The target is an IraD/Gp25-like domain-containing protein from Oceanospirillum.

Target sequence: MKAGLLRRLNDDVLQGDIEALAALLALQLQDLLNVRAGSCLSNLELGLPAISPVQLQGDTVQSQRLAKVIQLQVSRFEPRLQQSEVVAEGDKQGVMLFTLKSFFEQRYERYQAKYQIRIDSDSRVAVLCTGLQSIGPAHR

Starting minibinder: MSLSEEISKIVLEILNALLLVIEKYMGLDEEPVIEFARAMRELMSSDPEGFEEIKRFKELLDQAESDEEKYKIYLEMKEFIEERLKELEEEQ

All structures and binding outcomes here are computational predictions, and none has been measured.

The first mutant has tyrosine in place of the binder's Arg38 and asparagine in place of Glu42, both on its second helix. Both original residues touch target Val13, and Arg38 also forms a salt bridge with Asp17. Applied to the starting design, the pair is predicted to strongly disfavor binding. No reliable complex emerges, and the damage cannot be assigned to either edit.

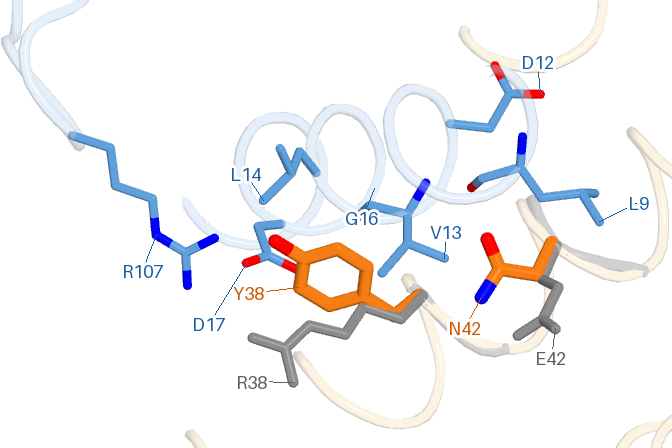
Tyr38 and Asn42 overlaid on the earlier pose near target Val13 and Asp17, with old side chains gray, new ones orange and target residues blue. Only one of the repeated predictions is pictured each time, with dashes for its possible hydrogen bonds; the text counts only contacts that most of the models share.

Next come tyrosine in place of Ser8, on the first helix, and valine in place of Ser46, on the second. Ser8 hydrogen-bonds to target Glu19, while Ser46 has no lasting partner. My guess from the modelling is that these edits greatly weaken binding. The binder's placement becomes uncertain. A bulky ring could disturb the hydrogen bond, though the valine may share the blame.

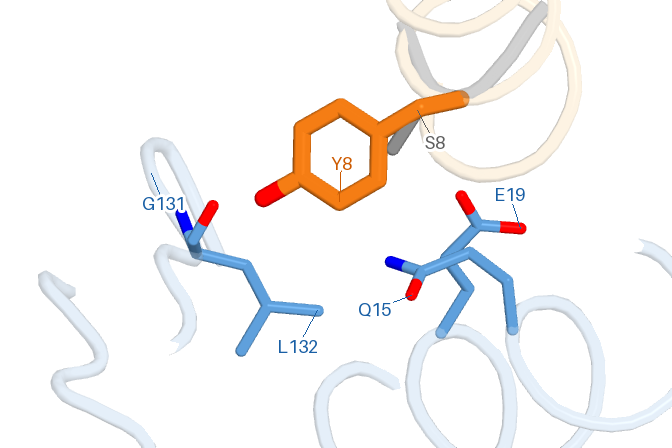
Tyr8 overlaid on the earlier pose near target Gln15 and Glu19.

Now take lysine in place of Leu12, a first-helix residue lying against target Glu19 and Cys129. Predicted affinity for the target falls sharply. The model finds no convincing pose, so this spot may need nonpolar packing more than a charge to complement Glu19.

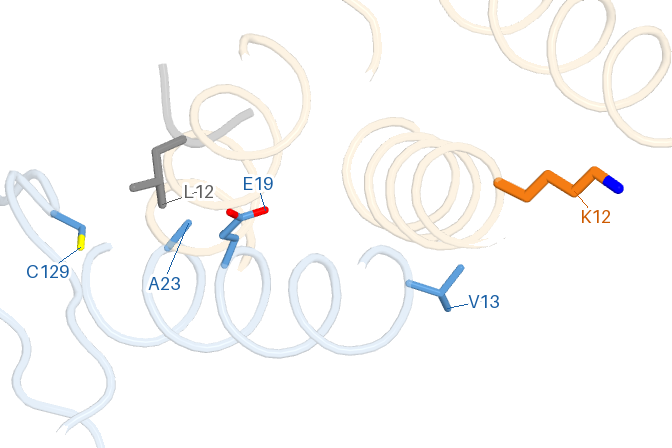
Lys12 overlaid on the earlier pose near target Glu19 and Cys129.

Another mutant pairs isoleucine in place of Leu19 with histidine in place of Arg41. Leu19, on the first helix, rests on target Ala23 and Leu24. Arg41, on the second, bridges Asp12 and Glu19, hydrogen-bonds to the Asp12 backbone and touches Gln15 and Gly16. In terms of predicted binding, this is a long step backward from the current lead, still the starting design. No dependable pose remains. A short, mostly neutral histidine is unlikely to span both acids, but its effect is not isolated here.

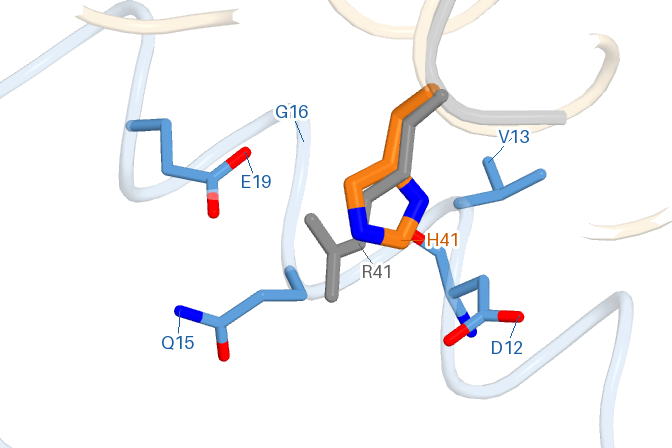
His41 overlaid on the earlier pose near target Asp12 and Glu19.

Then comes isoleucine in place of Leu12, the neighbor of target Glu19 and Cys129. This variant is modelled as a much weaker binder than the current lead. It cannot be placed with confidence. Isoleucine is just as nonpolar but branches nearer the backbone, so shape may matter in this setting.

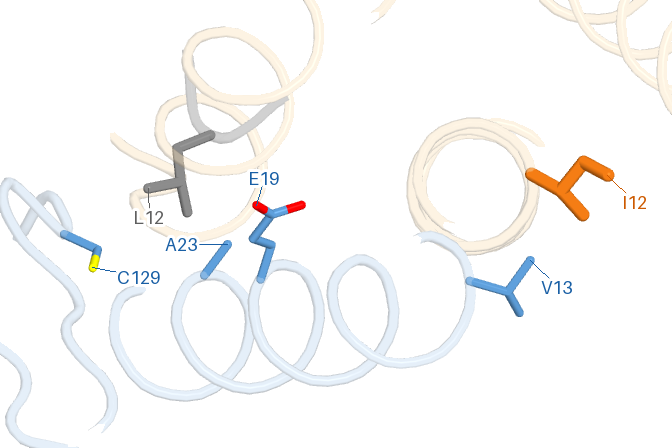
Ile12 overlaid on the earlier pose near target Glu19 and Cys129.

With asparagine in place of Arg38, the edit falls on the side chain that touches target Val13 and pairs with Asp17. Applied to the current lead, it is computed to be roughly binding-neutral, and it is not kept. Asn38 touches Val13 and Gly16 and hydrogen-bonds to the Asp17 side chain and the backbone of Gly16 and Asp17. These bonds probably make up for the salt bridge, and the edit also removes a positive charge near target Arg107.

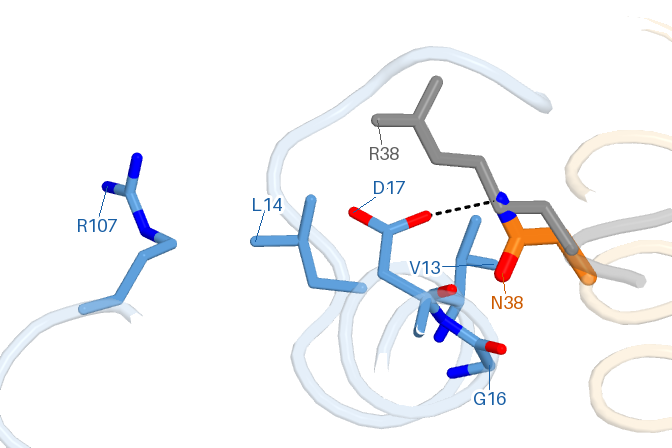
Asn38 near target Val13, Gly16, Asp17 and Arg107.

The next edit puts lysine in place of Ser46, which makes no steady contact with the target. My guess, going by the prediction, is that it strengthens binding, and this mutant becomes the current lead. Lys46 finds no steady partner either, and the binder's Ala37 loses touch with target Ala20. The contacts do not explain the gain.

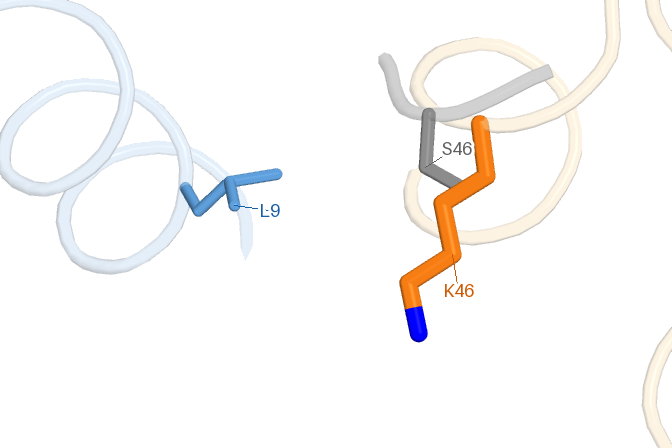
Lys46 shown with target Leu9.

On that background, consider arginine in place of Leu19, which covers target Ala23 and Leu24. Modelled affinity for the target drops. The binder shifts, bringing Arg19 against Leu27 and Leu128, while its Leu20 leaves target Leu27 and its Leu28 leaves target Leu24. A long, charged side chain seems a poor match for this nonpolar patch.

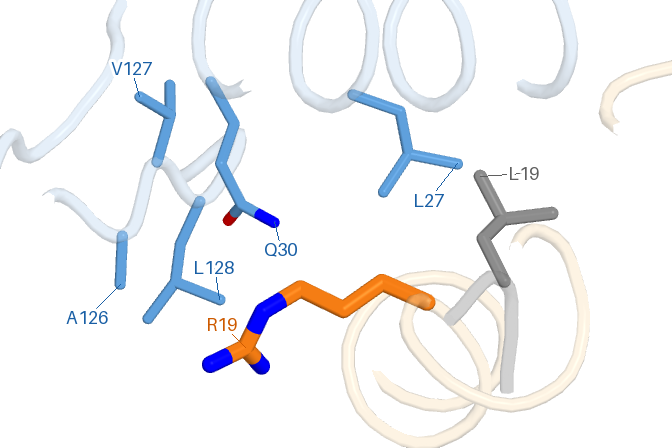
Arg19 near target Leu27 and Leu128, with the old binder overlaid on the new pose.

Next is tyrosine in place of Arg41, which touches target Gln15 and bridges Asp12 and Glu19. For predicted binding, this is a major setback from the current lead. No trustworthy complex forms. This time the edit stands alone, and the likely cause is the loss of a positive group between two acids.

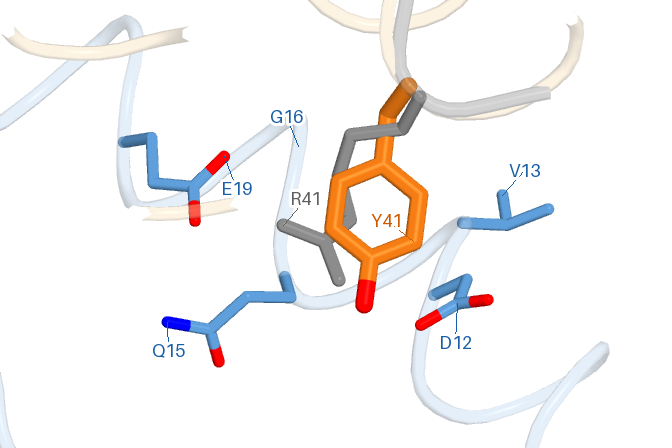
Tyr41 overlaid on the earlier pose near target Asp12, Gln15 and Glu19.

The following mutant has isoleucine in place of Glu30, a second-helix residue that leans on target Leu24 and, in the starting design, also pairs with Arg80. The variant is expected to bind far more weakly than the current lead. Its pose is unresolved. Despite the neighboring leucine, this site may need a polar tip.

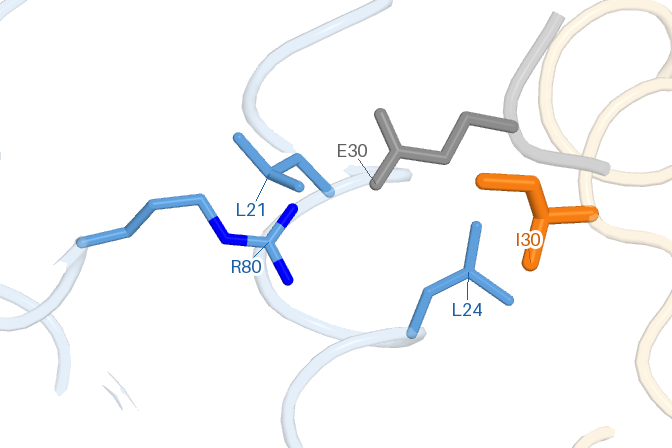
Ile30 near target Leu21, Leu24 and Arg80.

Further along that helix comes glycine in place of Ala37, which sits against target Gly16. Applied to the current lead, the edit is about neutral for computed binding and is not carried forward. Gly37 only grazes Gly16 and Ala20, which suggests that the alanine methyl contributes little.

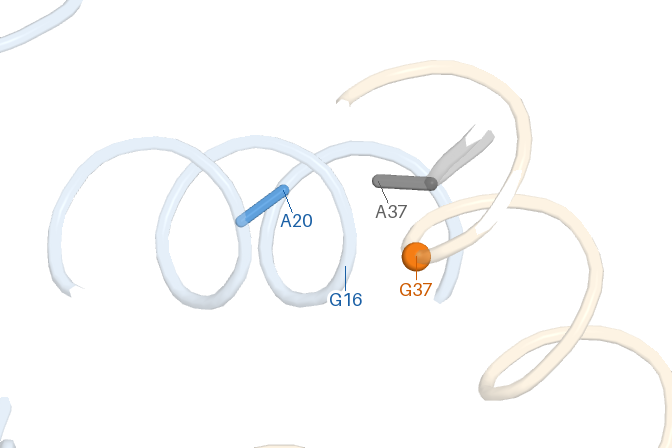
Gly37 near target Gly16 and Ala20.

Back on the first helix, we have phenylalanine in place of Leu15, which contacts target Ala23. My reading of the prediction is that this severely weakens binding. There is no credible pose to inspect, but the ring may be too large where the binder lies so close to the target's helix.

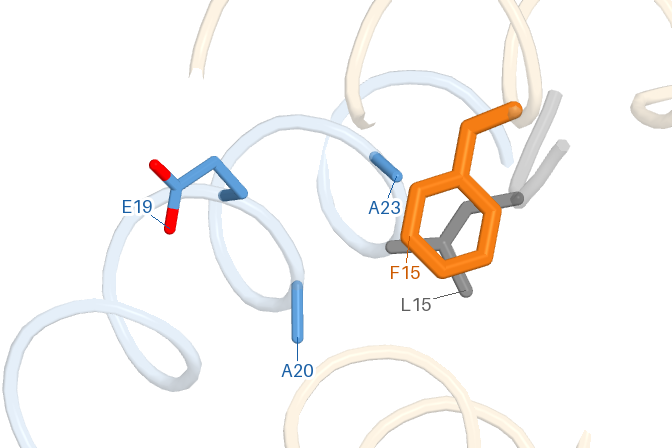
Phe15 near target Glu19, Ala20 and Ala23.

Now try leucine in place of Glu30, beside target Leu24. Predicted affinity for the target suffers heavily. Again the binder has no well-defined placement. Since leucine and isoleucine fare alike, losing the carboxylate is a likelier cause than the branching of the replacement.

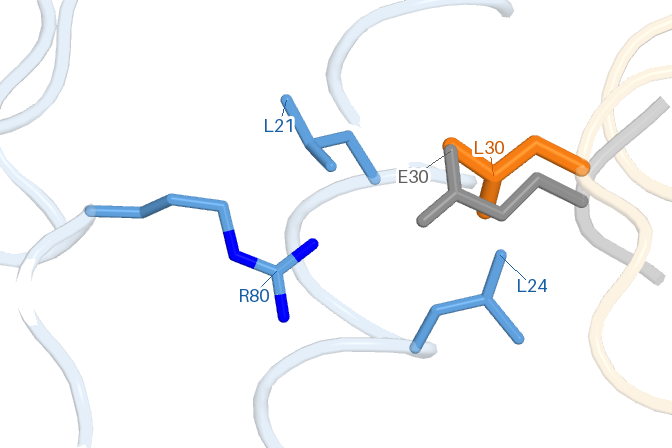
Leu30 near target Leu21, Leu24 and Arg80.

The next mutant combines threonine in place of Leu12 with methionine in place of Leu15. The first leucine meets target Glu19 and Cys129, and the second meets Ala23. In terms of modelled binding, it falls far behind the current lead. No reliable pose results. Both edits could loosen the first helix's nonpolar packing, and their effects cannot be separated.

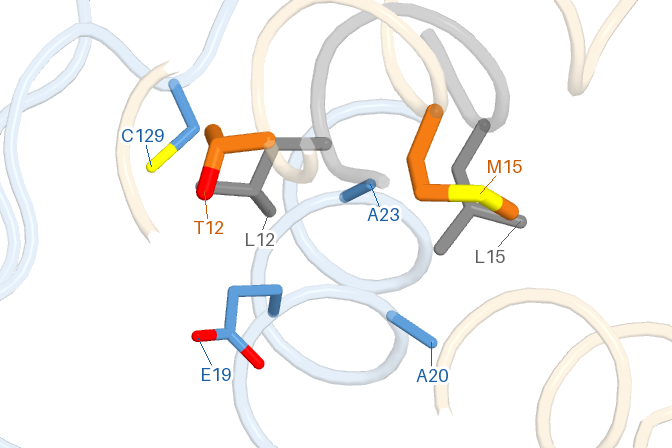
Thr12 and Met15 near target Glu19, Ala23 and Cys129.

Then we have tryptophan in place of Asn16, a first-helix residue that touches target Leu128 and hydrogen-bonds to the backbone of Cys129. This variant is predicted to be a far weaker binder than the current lead. The model cannot settle on a complex. A small amide suits the backbone of a target strand, and an indole probably both crowds the site and breaks that bond.

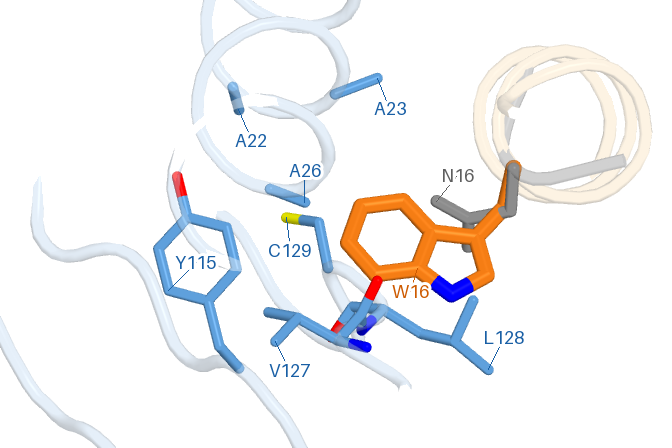
Trp16 overlaid on the earlier pose near target Leu128 and Cys129.

Another edit puts isoleucine in place of Val11, which lies against target Glu19 from the first helix. Applied to the current lead, it is computed to favor binding, and it is carried forward with Lys46. Ile11 still touches Glu19. Elsewhere, the binder's Ala37 regains target Ala20, and its Arg41 stops packing against Glu19 but keeps the salt bridge. The extra carbon may help the helices seat against the target.

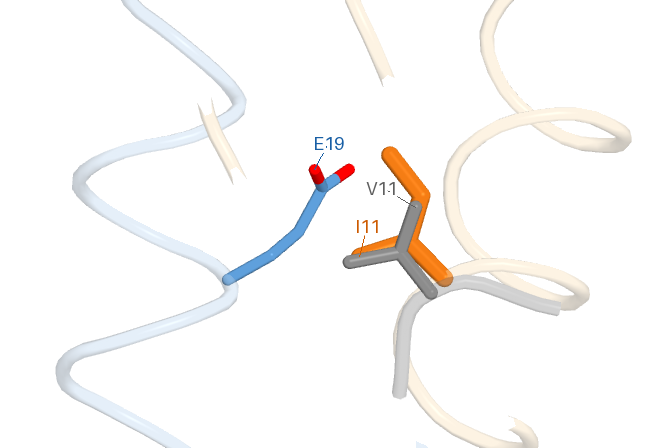
Ile11 beside target Glu19.

Next come methionine in place of Leu28 and lysine in place of Arg41. Leu28, in the loop after the first helix, touches target Leu24, while Arg41 bridges Asp12 and Glu19 and hydrogen-bonds to the Asp12 backbone. My guess from the model is that the pair greatly weakens binding. No convincing pose survives. Lysine keeps the charge but lacks arginine's broad hydrogen-bonding head, a plausible cause, although the methionine may contribute.

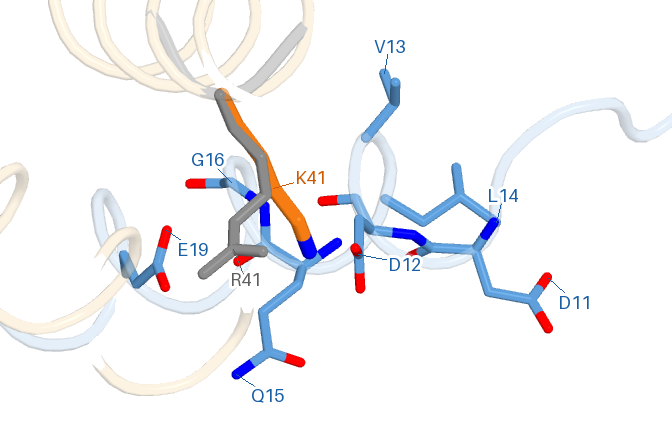
Lys41 overlaid on the earlier pose near target Asp12, Gly16 and Glu19.

One helical turn along is lysine in place of Ser45, which only brushes target Asp12. Expected affinity for the target drops steeply. Lys45 does form a salt bridge with Asp12, but the binder's Ala37 loses target Ala20 and its Arg41 loses Gly16. The longer side chain may lift the second helix, costing more than the ion pair returns.

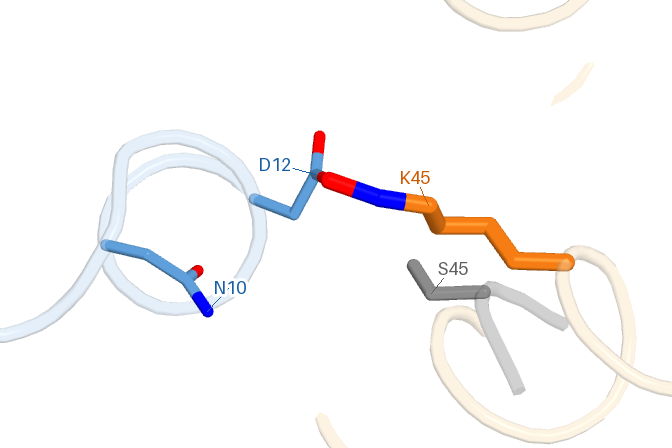
Lys45 near target Asn10 and Asp12.

The next mutant has isoleucine in place of Leu12 and arginine in place of Glu23, both on the first helix. Leu12 now touches target Glu19, Cys129 and Gly131, and Glu23 sits near the like-charged Asp31. In terms of predicted binding, this improves on the current lead, and both edits are kept. Ile12 holds Glu19 and Cys129 and trades Gly131 for Leu132, while Arg23 lies along Leu27 and forms a salt bridge with Asp31. Turning repulsion into attraction is an appealing explanation, but Arg23 is never tested alone. Ile12 by itself fares badly in the starting design, so its effect appears to depend on the surrounding edits.

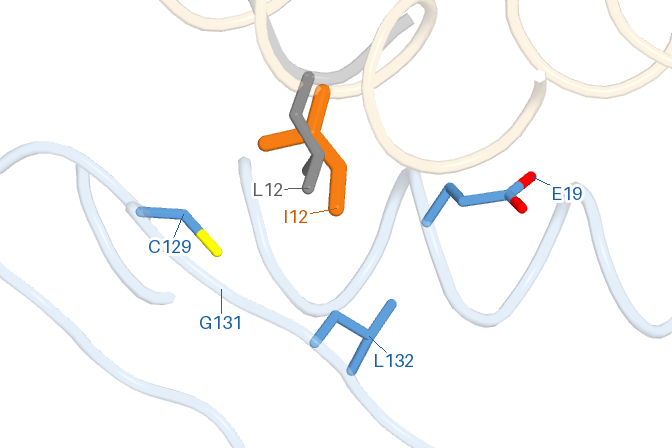
Ile12 near target Glu19, Cys129, Gly131 and Leu132.

That mutant is the best overall. It carries Ile11, Ile12, Arg23 and Lys46, has a confidently modelled interface, and is predicted to bind far better than the starting design.

Final sequence: MSLSEEISKIIIEILNALLLVIRKYMGLDEEPVIEFARAMRELMSKDPEGFEEIKRFKELLDQAESDEEKYKIYLEMKEFIEERLKELEEEQ

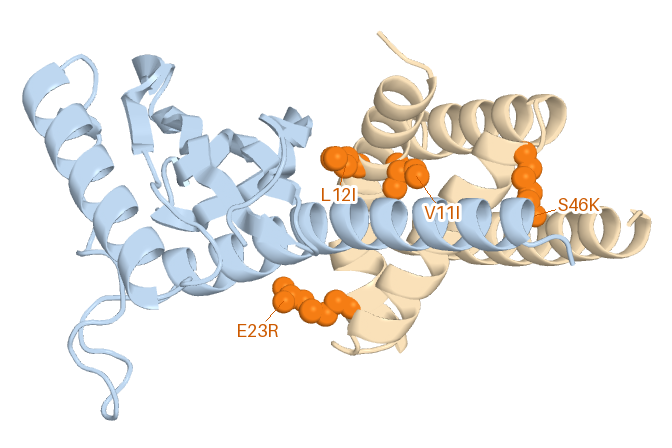
The final complex, with the target pale blue, the binder pale orange and the side chains that differ from the start as orange spheres.

For this target, the predictions favor two helices with a close-fitting aliphatic face: binder Leu15, Leu19, Leu20 and Val33 over target Ala23, Leu24 and Leu27, and Ile11 beside Glu19. Position 12 suits leucine or, in the final context, isoleucine. Around that face, they favor keeping Arg41 by target Asp12 and Glu19, Asn16 at the Cys129 backbone, Ser8 at Glu19, and Glu30, which ends up hydrogen-bonded to Gln28. Position 38 accepts arginine or asparagine opposite Asp17, and position 37 accepts alanine or glycine. The best design also sets Arg23 against target Asp31 and has lysine at 46, whose benefit is unexplained.

The predictions disfavor aromatic rings at binder positions 15, 16 and 41, positive charges at 12 and 19, and aliphatic replacements for Glu30. They also disfavor lysine at 45, where a new salt bridge comes at the expense of existing packing.